# Side-chain replacements in a minibinder against a VapC family toxin

The target was a bacterial VapC family toxin from a type II toxin-antitoxin system. Its site was a largely helical surface, crossed by a loop, on which aliphatic and aromatic side chains lay among charged ones.

Target sequence: MMILIDSNIIIYAASGKFPALVEWMAEQNLAVSAISVLEVLGYHKLHISEKKELENLFAQITVLYPGAEVFRLAIKLRQERRISIGDALIAATALNETIALATHNTVDFSWINGLEIIDPLKHEAH

Starting minibinder, 63 residues: MKKFTKEEKFKLMLIAFEFFYDAYEALFELEKELGEENKELYEKMKKEIEKLNDETFKFILEN

Predicted complex (target, then binder):
């Protein structure tokens, strides 16, 4: 079953500080939004070594980019509540693909009807 | 074929996301204002925007 990860999950995995997260990710069929790729690779504080690791990771993960229905859902979400374009597109992507969104910032997405949310950092309780 | 630097790709992706978001917002607003007899025009416009959207993101991601 495919799971969509947000940009922060990717950054946490690349940090080396969350081994249980990395183990969980290795067990999943993962997708990432093109928005998240943009956010991660555009993050100005990335070290060169982290950037190379992230590029390798993205080569192994399905990258999804938004089509018309994703944009329609994102626009609808933004009409319902104040949410960034990026977060709206991520949520809309998960809704359109009928897949769960893995995020540590569950509060920002919990109001969205029909969106399954997973917090993969709770696996750090090992 | 031209390869984008990572900084160029970032800027192009940001511009593309904002451009297509605004284009779809305008298109869907136009849908509300068009009568049913203009539905074919709306669908044609939507189809062309979708085609450009797909081609643009694919090109940026692949180069």
């Amino acid at each position: 079953m495919m799971i969509l990860i947000d940009s922060n999950i990717i950054i946490y995995a690349a940090s080396g500080k969350f081994p249980a997260l990395v183990e969980w990710m290795a067990e999943q069929n993962l997708a990432v939004s093109a928005i998240s790729v943009l956010e991660v690779l555009g993050y100005h504080k990335l070290h060169i070594s982290e950037k190379k690791e992230l590029e390798n990771l993205f080569a192994q993960i399905t990258v999804l980019y938004p089509g018309a229905e994703v944009f329609r859902l994102a626009i609808k979400l933004r009409q319902e509540r104040r949410i960034s374009i990026g977060d709206a597109l991520i949520a809309a992507t998960a809704l359109n693909e009928t897949i769960a969104l893995a995020t540590h910032n569950t509060v920002d997405f919990s109001w969205i009807n029909g969106l399954e949310i997973i917090d993969p950092l709770k696996h750090e309780a090992h | 074929m031209k390869k984008f630097t990572k900084e160029e790709k970032f800027k192009l992706m940001l511009i593309a996301f904002e451009f297509f978001y605004d284009a779809y917002e305008a298109l869907f607003e136009l849908e509300k204002e068009l009568g049913e007899e203009n539905k074919e025009l709306y669908e044609k416009m939507k189809k062309e925007i979708e085609k450009l959207n797909d081609e643009t993101f694919k090109f940026i991601l692949e180069n």

Every structure and binding outcome described here came from computation, not from experiment. In the starting model, binder helix 1 ran across target L38, F71 and I75, while helix 2 followed the target loop containing Y65 and P66. Each step was made on the best design so far, the current lead, and compared with it. All replacements were in the binder.

## F10W/Y24I/F57M

Predicted binding worsened with F10W/Y24I/F57M. Binder F10 had rested on target L38 and G42, Y24 on target A68 and F71, and F57 on target Y65. The variant could not be placed reliably, so the loss could not be traced to any one of these aromatic positions.

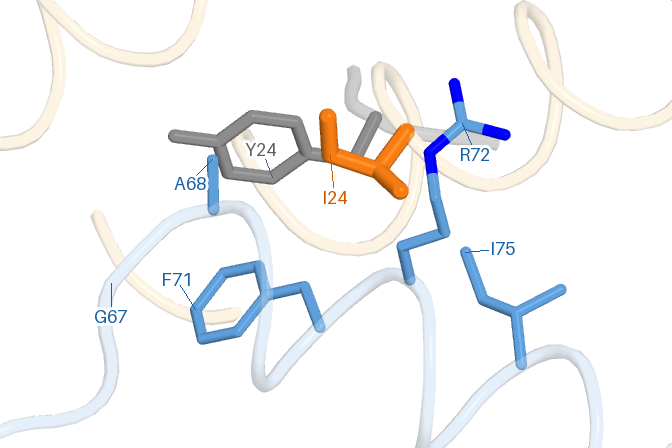
Y24I near target A68, F71, R72 and I75, with the old side chain gray, the new one orange and target residues blue. Each close-up shows one of several predicted models, with close polar atoms joined by dashes; the description keeps to bonds found in a majority of the models.

## E50L/L61Y

Incorporating E50L/L61Y reduced the computed affinity. On helix 2, E50 had met target A68, and L61 target Y65. One replacement removed a charge and the other added bulk, but no dependable complex emerged to show which mattered.

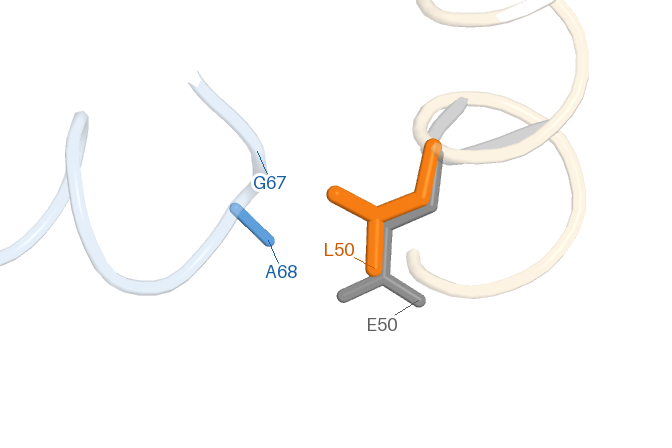
E50L overlaid on the earlier design's pose, beside target G67 and A68.

## K6N/E50W/K58F

With K6N/E50W/K58F, modelled affinity was lowered relative to the current lead. Binder K6 had formed a salt bridge with target E55, E50 had lain against target A68, and K58 had only grazed target Y65. The variant's position was uncertain, leaving the fit of the new aromatic side chains unknown.

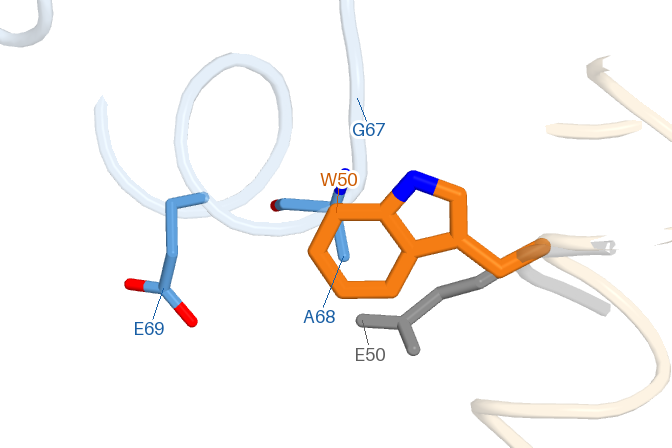
E50W overlaid on the earlier design's pose, beside target G67, A68 and E69.

## L14Y/E50D

The L14Y/E50D variant was predicted to bind about as tightly as the current lead, which was retained. Contact dwindled between binder position 14 and target L38, and between position 50 and target A68. The salt bridge from binder K6 to target E55 also disappeared, suggesting that none of these interactions was essential here.

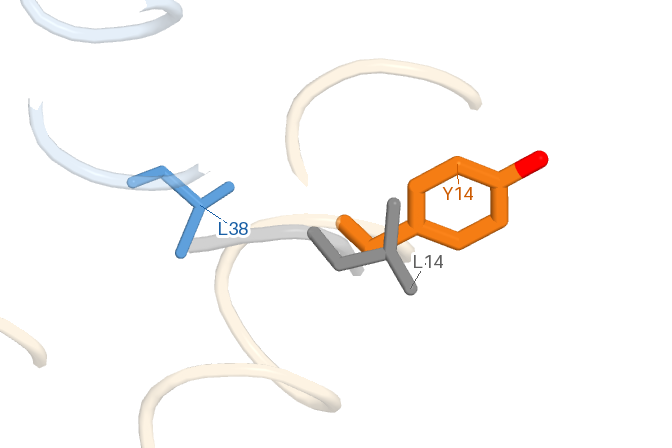
L14Y beside target L38.

## F17Y/F20P

As a result of F17Y/F20P, predicted affinity was lost. Binder F17 had sat among target A34, I35, L38, P66 and L89, with binder F20 against target F71. No reliable pose remained. Proline may have disrupted helix 1, or the added hydroxyl may have suited its nonpolar surroundings poorly.

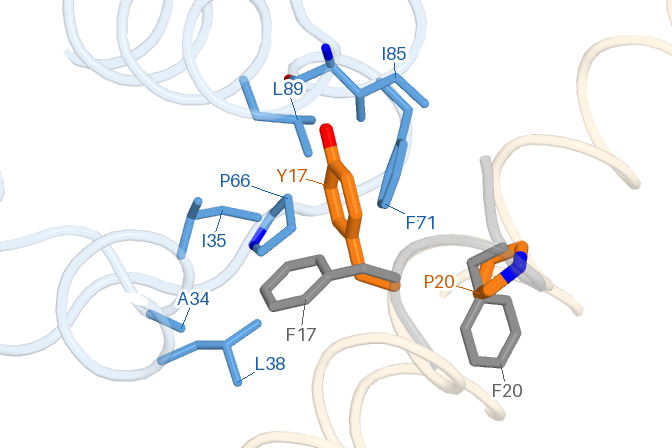
F17Y/F20P overlaid on the earlier design's pose, among target I35, L38, P66, F71 and L89.

## K6N

Computed binding improved with K6N alone, and this variant became the current lead. The helix 1 residue exchanged its salt bridge with target E55 for packing against target L41, while binder Y42 lost a hydrogen bond to target R72. A short, neutral amide may have fitted this edge better than a flexible lysine. The earlier loss with K6N/E50W/K58F therefore probably arose from one or both aromatic replacements.

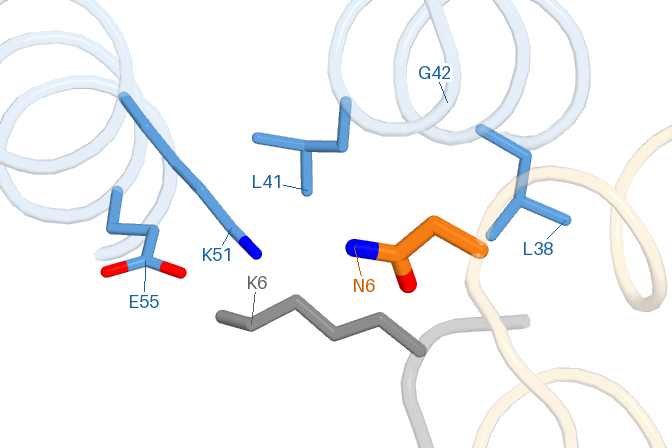
K6N near target L38, L41, G42, K51 and E55.

## M13G

Introducing M13G reduced the expected affinity. Methionine had covered target I35 and L38, whereas glycine scarcely reached L38. Binder D54 also lost a hydrogen bond to target Y65, and a salt bridge gained between binder K46 and target E69 did not compensate. Glycine probably cost both hydrophobic packing and helix stability.

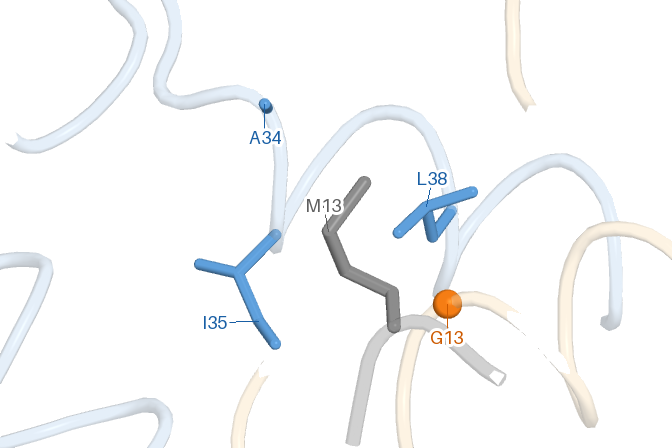
M13G beside target A34, I35 and L38.

## F17E/E25Q

For F17E/E25Q, predicted affinity fell far below that of the current lead. Binder F17 had contacted target I35, P66, I85 and L89, and binder E25 had touched target I75. No trustworthy arrangement was found. A carboxylate near that hydrophobic patch may have been costly in this particular sequence, although its effect was not isolated.

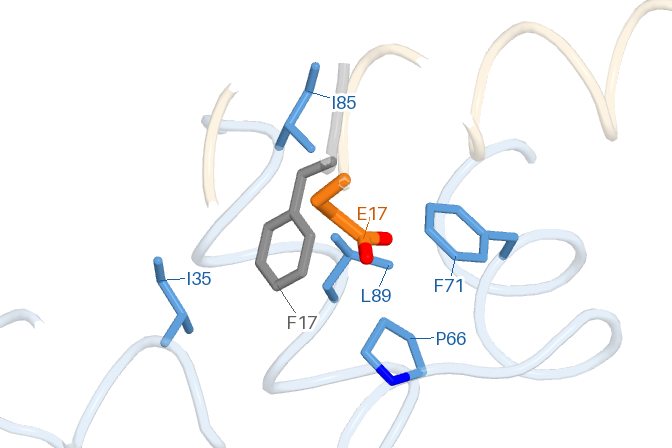
F17E overlaid on the earlier design's pose, among target I35, P66, F71, I85 and L89.

## F17E/Y21F

The F17E/Y21F variant was modelled as binding far less tightly than the current lead. It removed the ring at position 17 and, one helical turn away, the hydroxyl of binder Y21, which had lain against target F71, I75, R78 and I85. The pose was again unresolved, and F17E was the replacement common to both large losses.

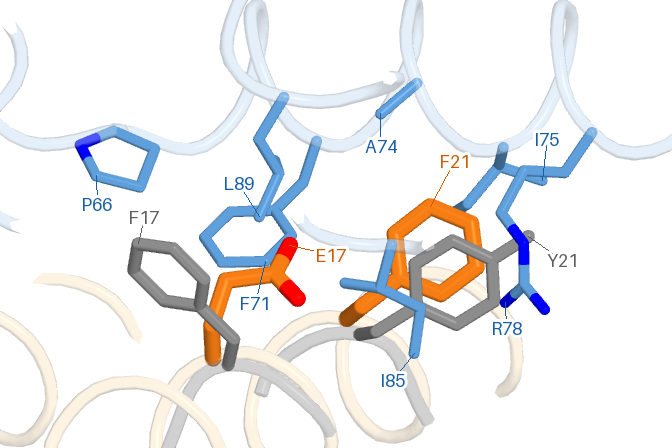
F17E/Y21F overlaid on the earlier design's pose, near target F71, I75, R78, I85 and L89.

## Y24F

As a result of Y24F, computed affinity declined. The ring still met target A68 and F71 without its hydroxyl. Elsewhere, binder D54 lost its hydrogen bond to target Y65, and binder K46 approached the likewise positive target R72, so the penalty may have been indirect.

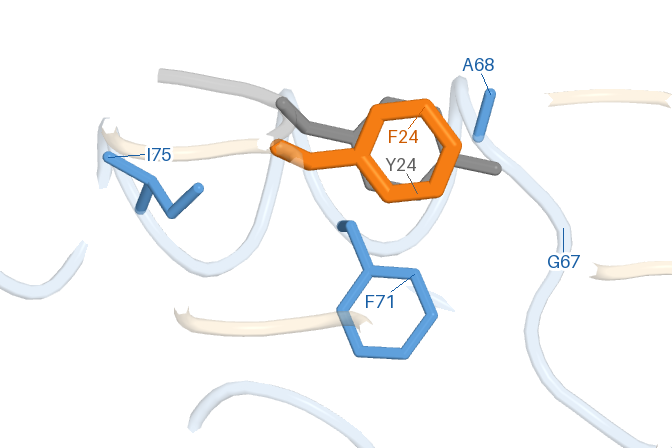
Y24F beside target G67, A68, F71 and I75.

## F17E/N53S

Predicted binding worsened greatly with F17E/N53S. Besides removing the F17 ring, this step shortened binder N53, which had hydrogen-bonded to the backbone of target P66. The new contacts could not be established, but serine evidently did not make glutamate acceptable in this background.

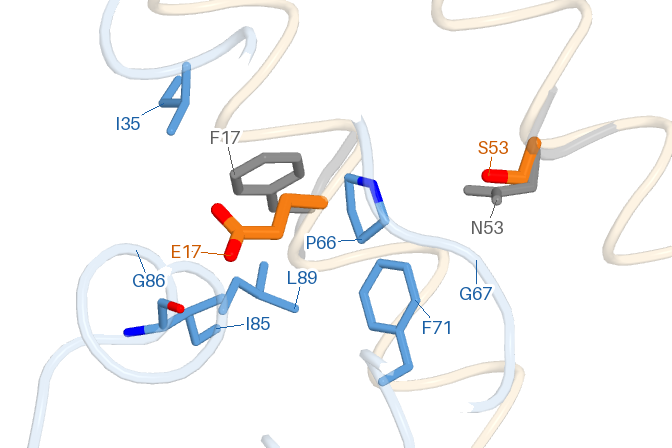
F17E/N53S overlaid on the earlier design's pose, near target I35, P66, F71, I85 and L89.

## Y21F/E50S

Incorporating Y21F/E50S reduced the modelled affinity. Binder F21 kept the tyrosine's packing partners, but S50 hardly reached target A68. Helix 2 also lost the D54 hydrogen bond to target Y65 and the F57 contact with target P66, suggesting a looser hold on the loop.

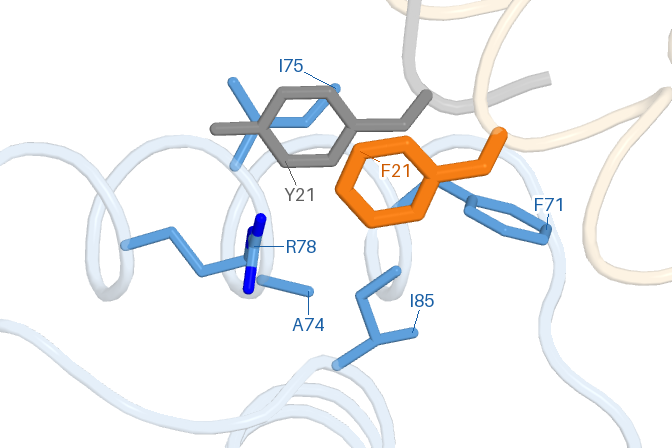
Y21F among target F71, A74, I75, R78 and I85.

## F10K

With F10K, predicted affinity was probably lowered relative to the current lead. Phenylalanine had spanned target I35, L38 and E39, whereas lysine kept only L38 and formed no salt bridge with E39. The narrower coverage offered a plausible explanation, as did the loss of the hydrogen bond from binder D54 to target Y65.

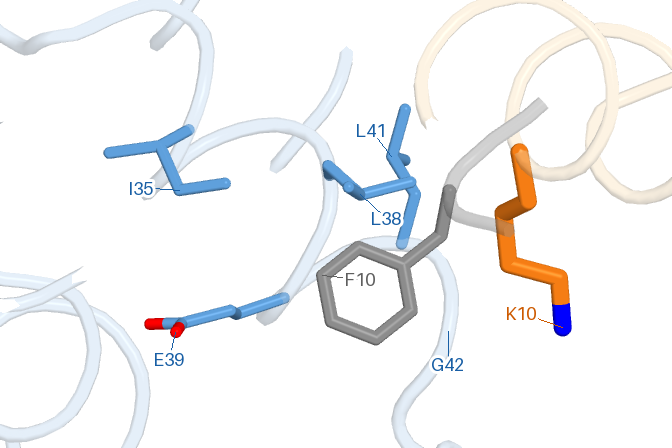
F10K near target I35, L38, E39, L41 and G42.

## Y21F/D54Q

The Y21F/D54Q variant was predicted to bind more tightly and became the current lead, with K6N retained. Binder F21 added target A74 and L89 to the tyrosine's partners. Position 54 gave up its hydrogen bond to target Y65 and made no consistent contact. Meanwhile, binder F17 gained target F71, E50 gained target G67, and Y42 recovered its hydrogen bond to target R72.

The less polar ring may have settled further into the hydrophobic patch. It had not done so alongside E50S, however, so the benefit could be assigned only to the pair.

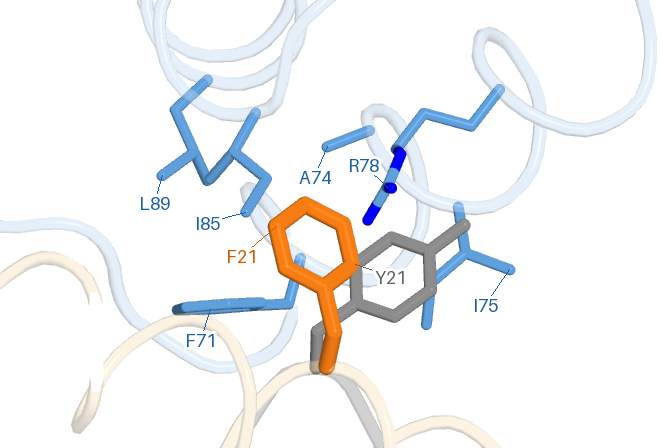
Y21F among target F71, A74, I75, R78, I85 and L89.

## F17E/Y24F/N53S

As a result of F17E/Y24F/N53S, predicted affinity was gained, and all three replacements were carried forward. Binder E17 lay against target I85, leaving the phenylalanine's partners I35, P66, F71 and L89. Binder F24 kept target A68 and F71, and S53 preserved the hydrogen bond to the backbone of target P66.

Contacts also shifted along helix 1. Binder K9 gained target L38, M13 gained target I35, and F10 traded both for target G42, while F21 lost target L89. Each replacement had earlier appeared in a losing variant. Their combination, on a lead now carrying Y21F/D54Q, may have allowed a fit that kept the charge from being buried, although the contacts did not fully explain the reversal.

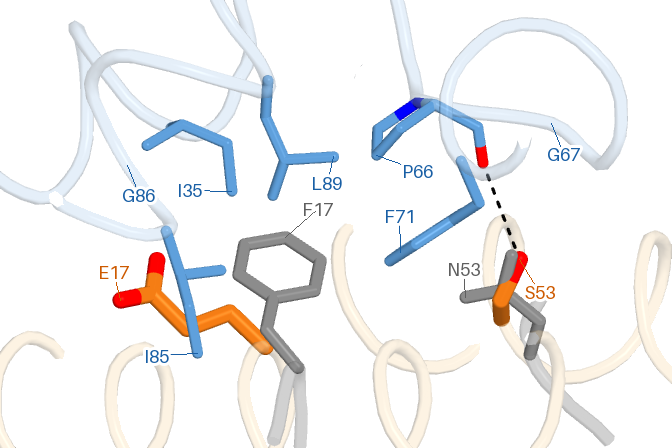
F17E/N53S near target I35, P66, G67, F71, I85 and L89.

## F28Y/Q54F/I60F

Computed binding worsened sharply with F28Y/Q54F/I60F. Binder F28 had rested on target R72 and I75, and I60 on target L38. In the current lead, binder Q54 now lay along target Y65, P66 and G67 and hydrogen-bonded to the Y65 backbone, as a phenylalanine side chain cannot. That loss or crowding by the larger side chains might have been responsible, but no credible pose was available to distinguish them.

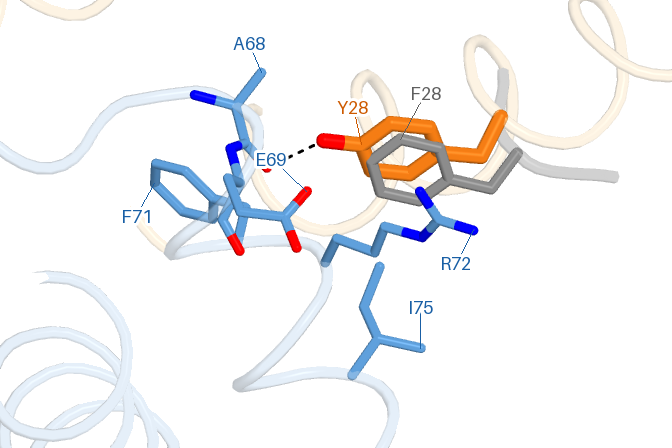
F28Y near target A68, E69, F71, R72 and I75.

## L61V

Incorporating L61V left the expected affinity essentially unaltered, and the current lead was kept. Leucine had reached target V37, L38 and Y65, whereas the shorter valine met only L38. The extra contacts at this end of helix 2 apparently contributed little.

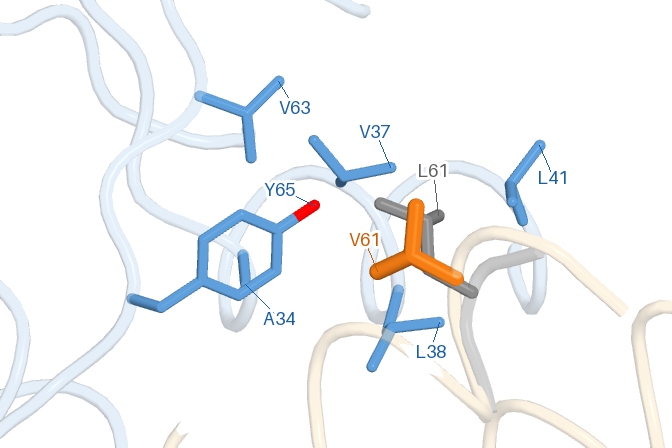
L61V near target V37, L38, V63 and Y65.

## The design carrying K6N/F17E/Y21F/Y24F/N53S/D54Q

The best design overall arose at the F17E/Y24F/N53S step. It was predicted to bind far better than the starting minibinder, and its interface was modelled with confidence.

Final sequence: MKKFTNEEKFKLMLIAEEFFFDAFEALFELEKELGEENKELYEKMKKEIEKLSQETFKFILEN

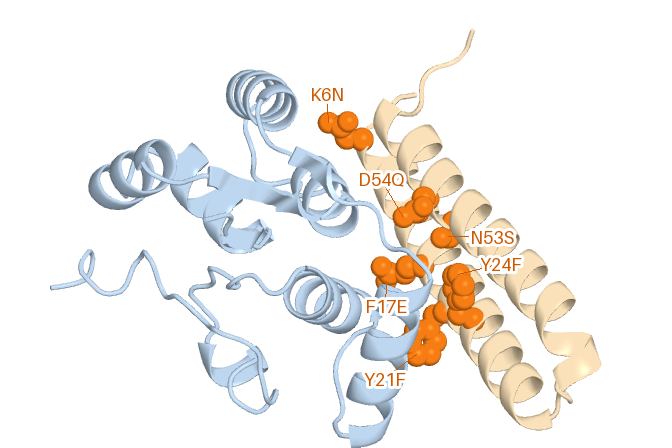
The final complex, with the target pale blue, the binder pale orange and side chains that differ from the start as orange spheres.

The predictions favored a largely hydrophobic face on helix 1. Binder F20, F21, F24 and F28 covered the region around target F71 and I75, flanked by a salt bridge from binder E31 to target R72. Binder M13 supplied a substantial nonpolar side chain against target I35 and L38, and position 10 probably preferred phenylalanine to lysine. Asparagine at position 6, beside target L41, was the only replacement shown to help on its own.

On helix 2, the favored design used polar E50, S53 and Q54 to hydrogen-bond to the target backbone at A68, P66 and Y65, respectively, with binder F57 packed alongside. Position 61 tolerated a smaller aliphatic residue.

The predictions argued against glycine at position 13 and against combinations that put proline in helix 1 or large hydrophobic residues at positions 50 or 54. Glutamate at 17 and phenylalanine at 24 were favored only together with F21, S53 and Q54, and should not be treated as independent improvements.